The nanobody in this study covers a patch of strand, loop and helix on an NlpC/P60 domain-containing protein from Campylobacter ureolyticus, where hydrophobic side chains sit among charged ones. All structures and effects on binding here come from computation, and none has been measured.

Target: MKKKLLLVFLSLFFLTGCVKKQAMIDVPIAQDLDFESGFYVNENFIKTLESLEKKKKGRDCSGLIYLINEKNDNIYFLEEDIYKFTPKSGRRSAGIYNFYKSNNNIIFKSPKIGDLIFFYNTTKNTKYSKIKQITHIGVVKDVFSDGRVSFLHNVRGVNRIDYINLYQKNSHKVNDKIENSYIVRCSKNKISCLASNRFAGYGKVDHEKIYFEK

Starting nanobody: QVQLQESGGGLVQAGDSLRLSCAASGRSLSNYPMGWFRQAPGKEREFVAASFEGTYYADSVKGRFTISRNNAKNTVYLQMNSLKPEDTAVYYCVASESDWAFLAGRVDKINYWGQGTQVTVSS

Predicted starting complex, target first:
Amino acid sequence: MKKKLLLVFLSLFFLTGCVKKQAMIDVPIAQDLDFESGFYVNENFIKTLESLEKKKKGRDCSGLIYLINEKNDNIYFLEEDIYKFTPKSGRRSAGIYNFYKSNNNIIFKSPKIGDLIFFYNTTKNTKYSKIKQITHIGVVKDVFSDGRVSFLHNVRGVNRIDYINLYQKNSHKVNDKIENSYIVRCSKNKISCLASNRFAGYGKVDHEKIYFEK
Amino acid sequence: QVQLQESGGGLVQAGDSLRLSCAASGRSLSNYPMGWFRQAPGKEREFVAASFEGTYYADSVKGRFTISRNNAKNTVYLQMNSLKPEDTAVYYCVASESDWAFLAGRVDKINYWGQGTQVTVSS
């Protein structure tokens, strides 16, 4: 939960220098043998999230997660693990959910930056179904002291930041602040389409890949 | 409505240690990220350390500085060891409503700032 990890890991994975001599830095050298640990923040992960906000990269909700995963050394999963858990429908967000669930990594409170967030029944064909299906996924971007959580997700090809606050479950806004964004389009019964009312859990990422605690 | 008051700054010699304290009033900050930023002469404010569900530090102070927190006293501390002349700065206690502000070092997202305490490290 804390932070500031600077992994130059492969953040500049083609840092000029690996051939480093000149100047190269890959590893910090401080990657020497006893590189000391304090708390580290994975700067590549942080910069990846910042660079993707408002962009049209990732194609769809699971594609965004795959893109972040690819840019960050498989921080969430190996692709082959997800294939085994993807239902016959081919819905990869459900595959990721099933993988996290099989590893006991689905949690319902106290998320941290970098955790996955899952939603059910967020498509035209599922939004009124009585059968809950995982249909959407995002990444927790920020956690606020008032209980709000922001998440990065892809909506119809565009990456955006939206909000959930489970302590304000039926409110879209309070005092001009968005507490819960709409996660599916609804013409009626809008409360049911708030993120808080379609929340299916968080996927707990390995937080040591985002920041360490001494 | 939250007020932060730093104490413990002063003049020390390189290699010395110093302990800063920050008392918060107005409301409990037990679930707020709290921490320290600093501003050297002629430079911008920069992140130093934070405490919220654990601790983390800027690279320039890792291994030398330790942040700690006493929620019952609503107080955060910064123990600064092996001080260097480049640690000379005004040190600000901060609190934020956003975890991202400390993880990403974003000054513009910090909600509450103390008035600052001067630390001067002579060579």

Residues are numbered sequentially along each chain, without an antibody numbering scheme. Mutations are always in the binder, and each variant is built on and compared with the best design so far.

Problem: If the binder carried D99Y, L103Y and G105L in CDR3, would its predicted binding get stronger?

Solution: No, it would weaken. D99 makes backbone hydrogen bonds with the target's D142 and V143, L103 rests against the target's V41, I113 and Y211, and G105 only grazes the target. The variant cannot be placed reliably. Added bulk may crowd the loop, but no single mutation can be blamed.

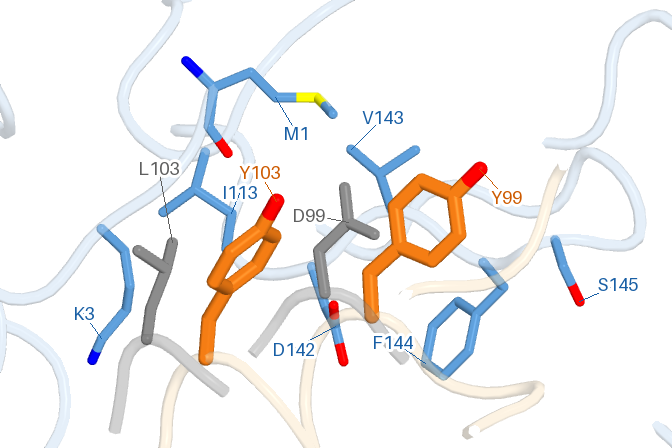
L103Y and D99Y on the earlier pose near the target's I113, D142 and V143, with old side chains gray, new ones orange and target residues blue. These views use one predicted model apiece and draw its polar contacts as dashes; the text counts only contacts that most of the models share.

Problem: How is predicted binding affected by F102W in CDR3?

Solution: Negatively. F102 has no lasting contact with the target, yet tryptophan leaves the binding mode uncertain. The contacts do not explain this.

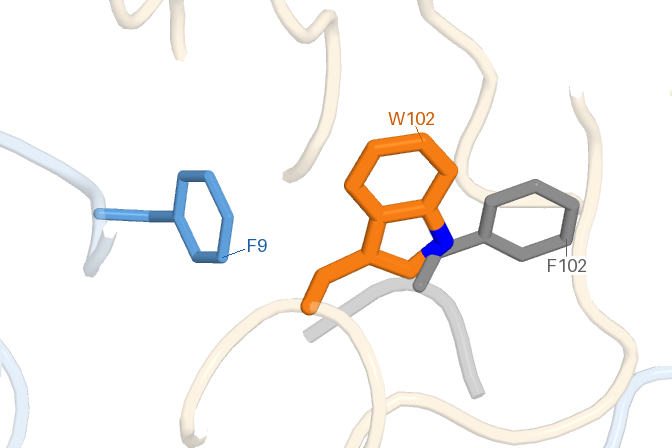
F102W with the target's F9.

Problem: Is the CDR3 combination E97L, D99F and F102N neutral for predicted binding?

Solution: No, it is detrimental, and no dependable pose emerges. The backbones of E97 and D99 pair with the target's S145 and V143. New side chains could in principle keep those bonds, so a change in loop shape is one possible cause.

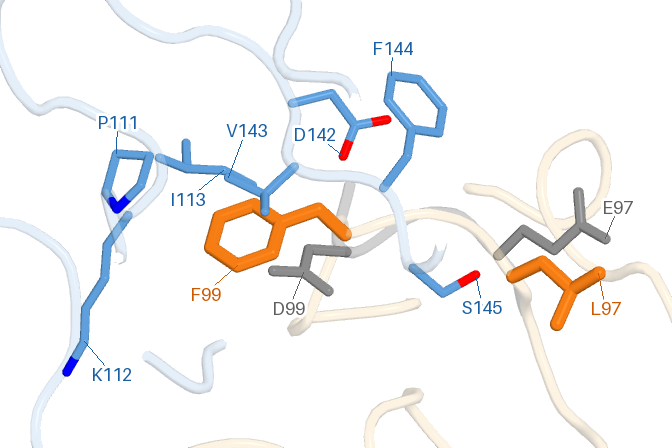
D99F and E97L on the earlier pose, near the target's D142 to S145.

Problem: Does S98L in CDR3 weaken or strengthen the modelled association?

Solution: It weakens it. S98 hydrogen-bonds to the target's D142 and lies against F144. Leucine is larger and has no hydroxyl to offer the aspartate, which may be why the complex becomes uncertain.

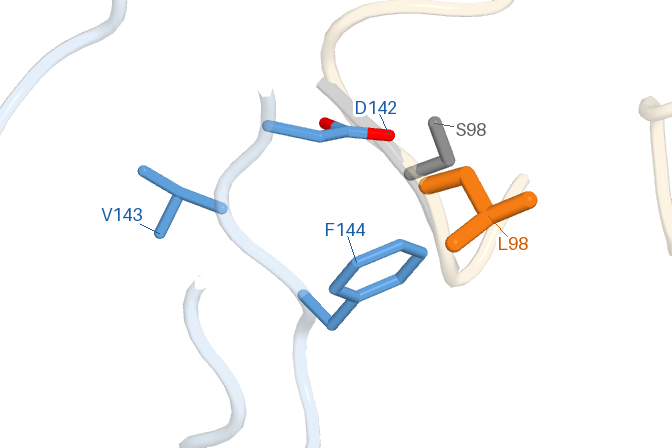
S98L on the earlier pose, beside the target's D142, V143 and F144.

Problem: What is E53Q in CDR2 predicted to do to binding?

Solution: Enhance it. E53 forms a salt bridge with the target's K112, whereas neutral Q53 only brushes that lysine. The binder shifts, and its L103 gains contact with the target's F39. Giving up the charge pair may allow a better overall fit. This variant becomes the best design so far.

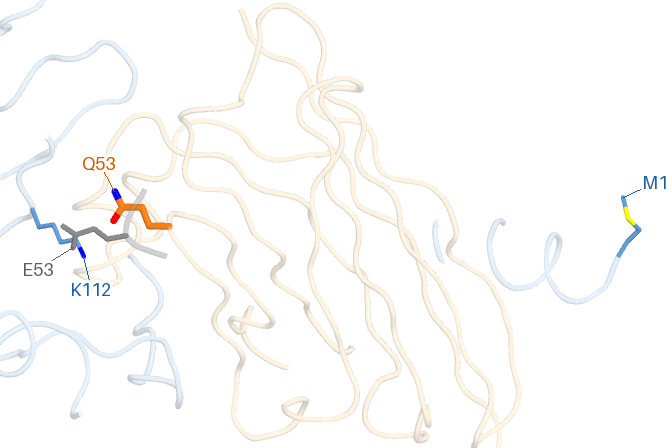
E53Q with the target's K112 and M1.

Problem: Categorise Y32W, Y56E and A104E, together, by their predicted effect on affinity.

Solution: Strongly affinity-reducing. Y32 in CDR1 touches the target's S145, Y56 in CDR2 lies on its F39, and A104 in CDR3 meets its I46. No credible pose remains. Two charges now replace residues with hydrophobic partners, a plausible cost, though the larger tryptophan may also contribute.

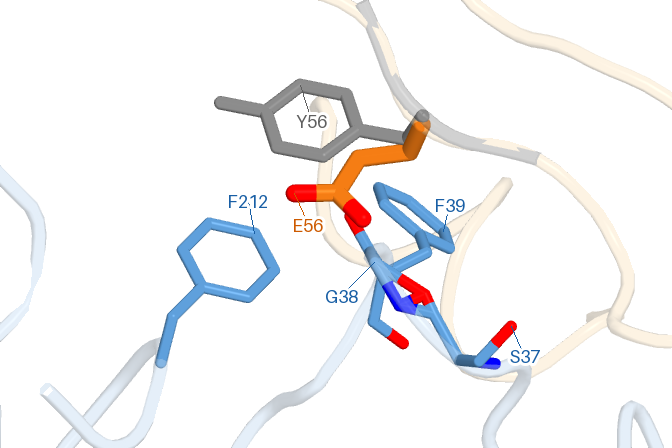
Y56E on the earlier pose, near the target's S37, G38 and F39.

Problem: If the binder carried L103N, G105V and R106L in CDR3, would its predicted binding get stronger?

Solution: No, it would weaken sharply. L103 now nestles against the target's F39, I113 and Y211, R106 forms a salt bridge with the target's E50, and G105 has no regular partner. The variant gives up a hydrophobic side chain, a positive charge and a flexible glycine at once, and any of these could explain its uncertain placement.

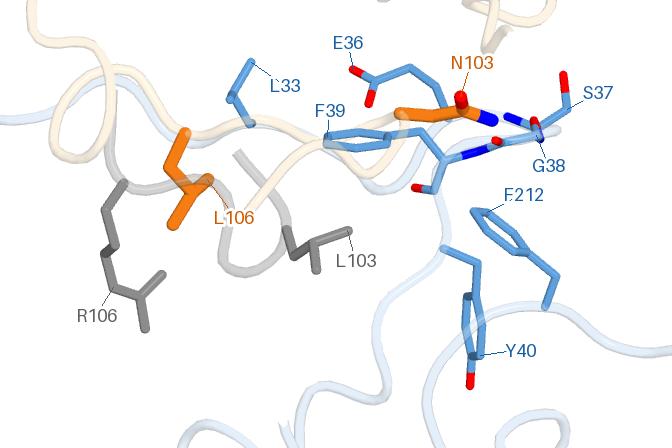
L103N and R106L on the earlier pose, near the target's E36, F39 and Y40.

Problem: How is predicted binding affected by A104P?

Solution: Very negatively. Alanine sits against the target's I46, while the proline variant finds no convincing pose. Proline restricts the backbone and removes an amide hydrogen, so it may distort CDR3.

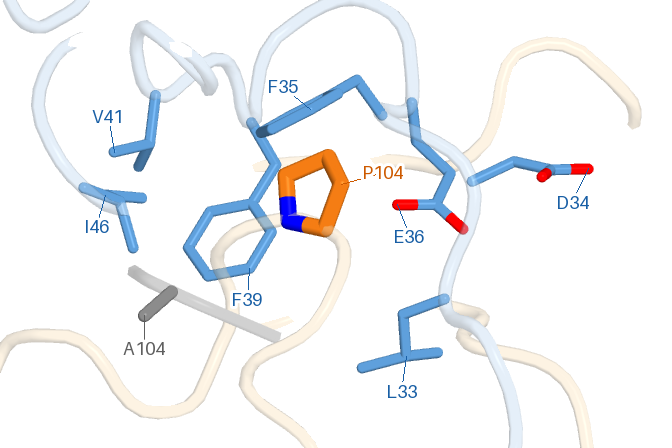
A104P on the earlier pose, near the target's F39, V41 and I46.

Problem: Is L103Q neutral as far as predicted binding goes?

Solution: No, it is highly detrimental, and the pose becomes unreliable. Glutamine brings a polar amide to the place where leucine meets the target's F39, I113 and Y211. As the only mutation here, it suggests that this patch needs a hydrophobic partner.

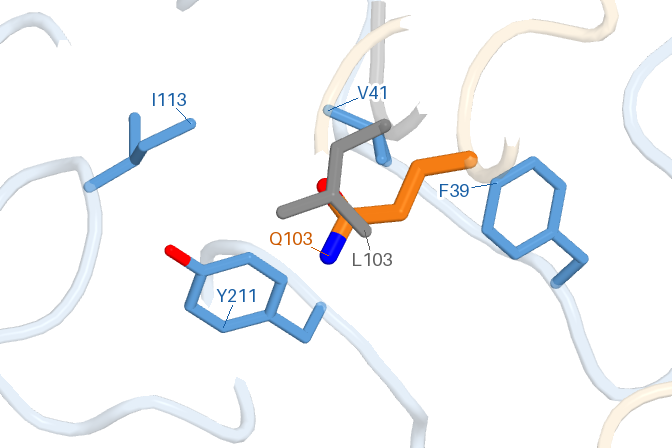
L103Q on the earlier pose, with the target's F39, V41, I113 and Y211.

Problem: Does A104M weaken or strengthen the modelled association?

Solution: It weakens it, leaving the binder's position in doubt. Methionine is hydrophobic, like the target's I46 that alanine touches, but it may be too long. With the proline result, this suggests little tolerance for a different size or shape.

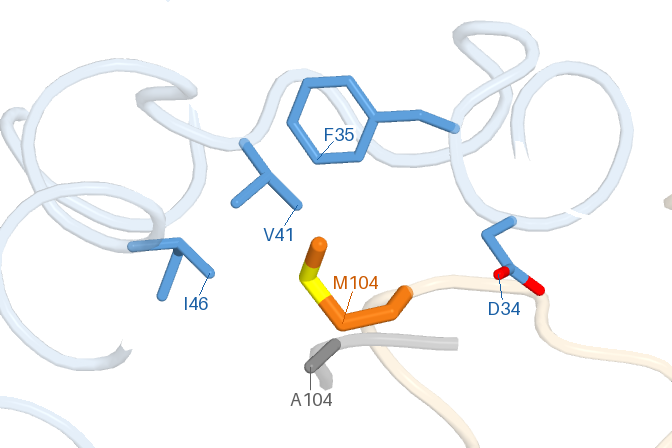
A104M with the target's F35, V41 and I46.

Problem: What are Y57N, E97S and S98R together predicted to do to binding?

Solution: Diminish it greatly. Y57 in CDR2 has no persistent contact at this stage, E97 pairs its backbone with the target's S145, and S98 bonds to the target's D142. No trustworthy pose results. Arginine could complement an aspartate but may be too big here, and its effect cannot be separated from the others.

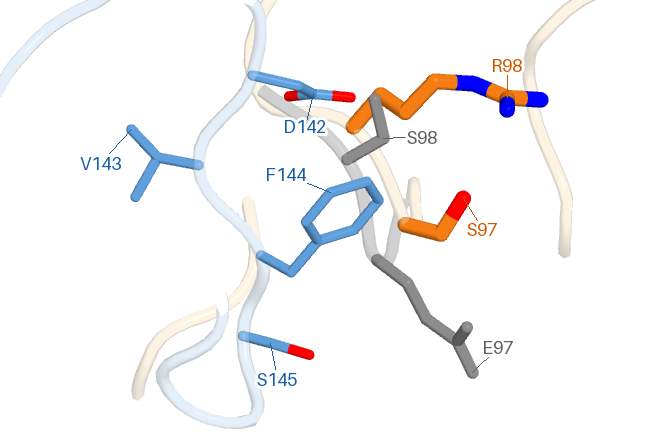
S98R and E97S on the earlier pose, beside the target's D142 to S145.

Problem: Categorise the CDR3 combination D99L, R106K and K109E by its predicted effect on affinity.

Solution: Strongly affinity-enhancing. The binder takes a different pose. L99 keeps the backbone bonds to the target's D142 and V143, and leans on I113 where aspartate leaned on V143. K106 preserves the salt bridge to the target's E50, and position 109 has no stable contact either way. Replacing a charge with a hydrocarbon beside I113 plausibly helps, but the gain belongs to the set. All three mutations carry forward with E53Q as the best design so far.

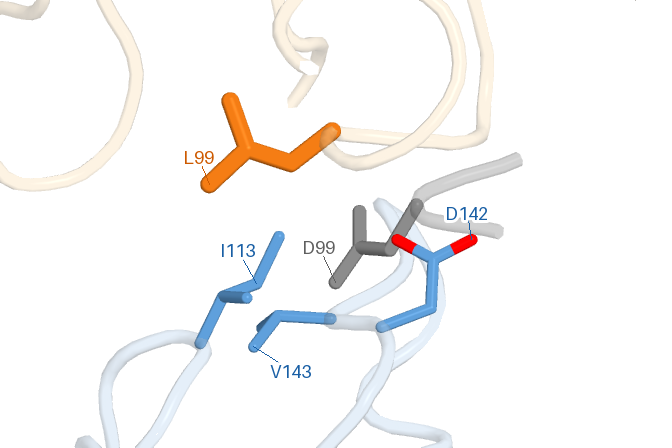
D99L, with the old binder laid onto the new pose, beside the target's I113, D142 and V143.

Problem: If the binder carried P33A in CDR1, would its predicted binding get stronger?

Solution: No, it would weaken. P33 presses against the target's S145, and the smaller alanine loses that contact. Proline's rigidity may also help hold CDR1 in place.

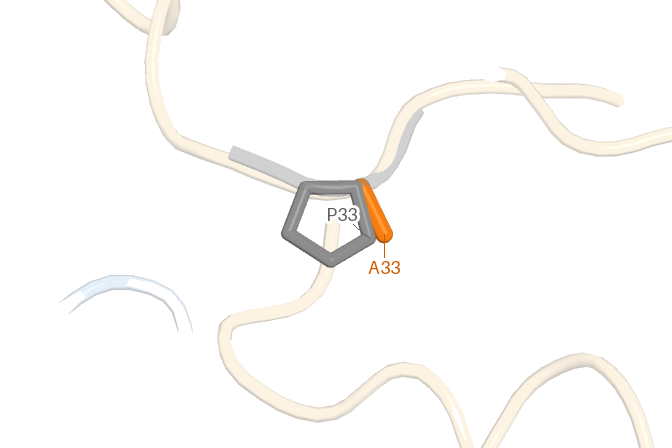
P33A, with the old binder laid onto the new pose and no target residue close enough to draw.

Problem: How is predicted binding affected by Y56F, Y57K and L103G?

Solution: Very negatively. F56 keeps the target's F39 but loses Y211. Y57 pairs its backbone with the target's F39 and V41 and lies against Y40, whereas K57 only skims E213. G103 trades leucine's contacts with the target's V41 and I113 for a backbone bond to V41. The binder shifts, bringing its F47 and A50 against the target while its W100 leaves the target's L49. The new contacts apparently fail to repay the losses.

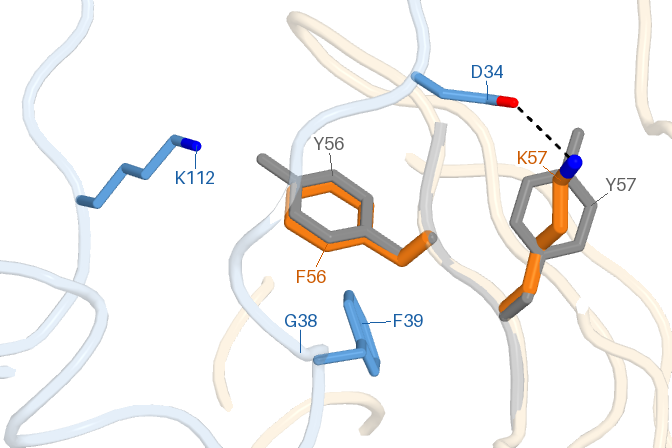
Y56F and Y57K, with the old binder laid onto the new pose, near the target's G38, F39 and K112.

Problem: Is L99N neutral as far as predicted binding goes?

Solution: No, it is highly detrimental. Asparagine keeps the backbone bonds to the target's D142 and V143 and still touches I113. Elsewhere, the binder's Q53, D59 and K62 gain contacts while its P33 loses the target's S145. The local contacts alone do not explain the drop, but a polar amide probably suits I113 less well than leucine does.

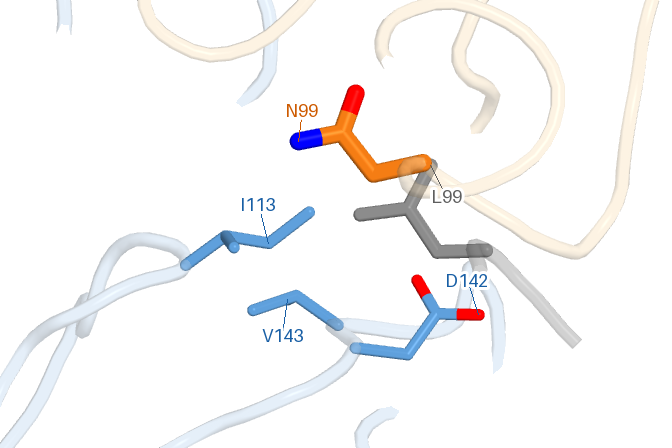
L99N with the target's I113, D142 and V143.

Problem: Do P33A, S98T and L103A together weaken or strengthen the modelled association?

Solution: They weaken it greatly, and no reliable pose survives. The alanines trim side chains that meet the target's S145, V41 and I113, while threonine adds a branch beside its D142 and F144. P33A is unfavorable alone, and the other mutations may deepen the loss.

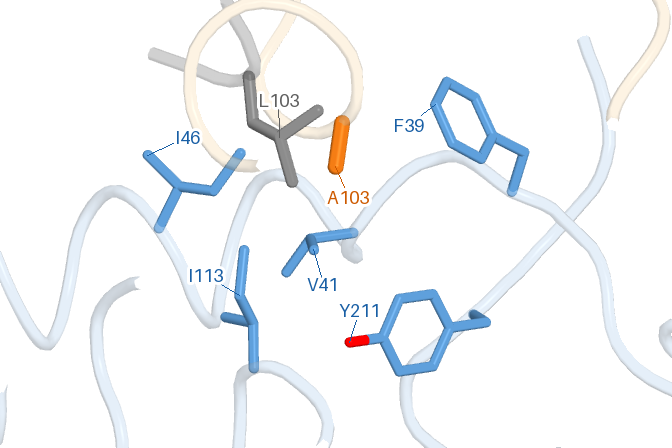
L103A with the target's F39, V41, I46, I113 and Y211.

The best design overall carries E53Q, D99L, R106K and K109E. It is predicted to bind far better than the starting nanobody, and its interface is modelled with confidence.

Final nanobody: QVQLQESGGGLVQAGDSLRLSCAASGRSLSNYPMGWFRQAPGKEREFVAASFQGTYYADSVKGRFTISRNNAKNTVYLQMNSLKPEDTAVYYCVASESLWAFLAGKVDEINYWGQGTQVTVSS

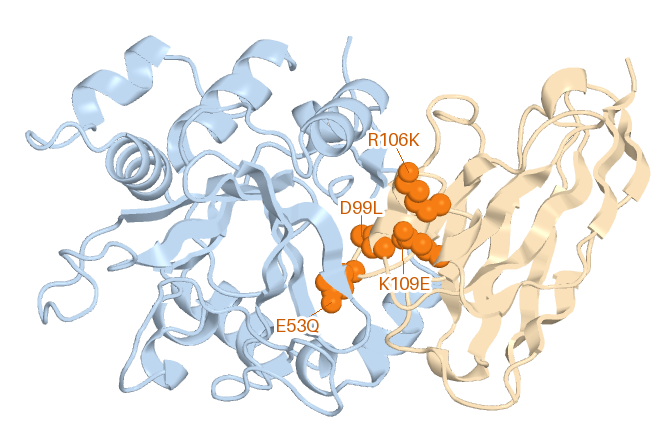
The final complex, with the target pale blue, the binder pale orange and the side chains that differ from the start as orange spheres.

For this target, the predictions favor backbone pairing along two stretches, supported by hydrophobic contact. The binder's E97 and L99 pair with the target's S145 and V143, and its T55 and Y57 pair with the target's F39 and V41. The binder's W100, never varied, reaches the target's I46, L49, E50, I113, K141 and D142.

Among binder side chains, the predictions favor leucine at 99 and 103 beside the target's I113, a small serine at 98 for its D142, proline at 33 against its S145, and alanine at 104. Neutral glutamine at 53 is preferred to glutamate. Tyrosines at 56 and 57 and a positive charge at 106, facing the target's E50, are worth keeping, though these positions change only in combinations. The predictions argue against polar amides at 99 or 103, extra bulk at 98, 102 or 104, and proline at 104.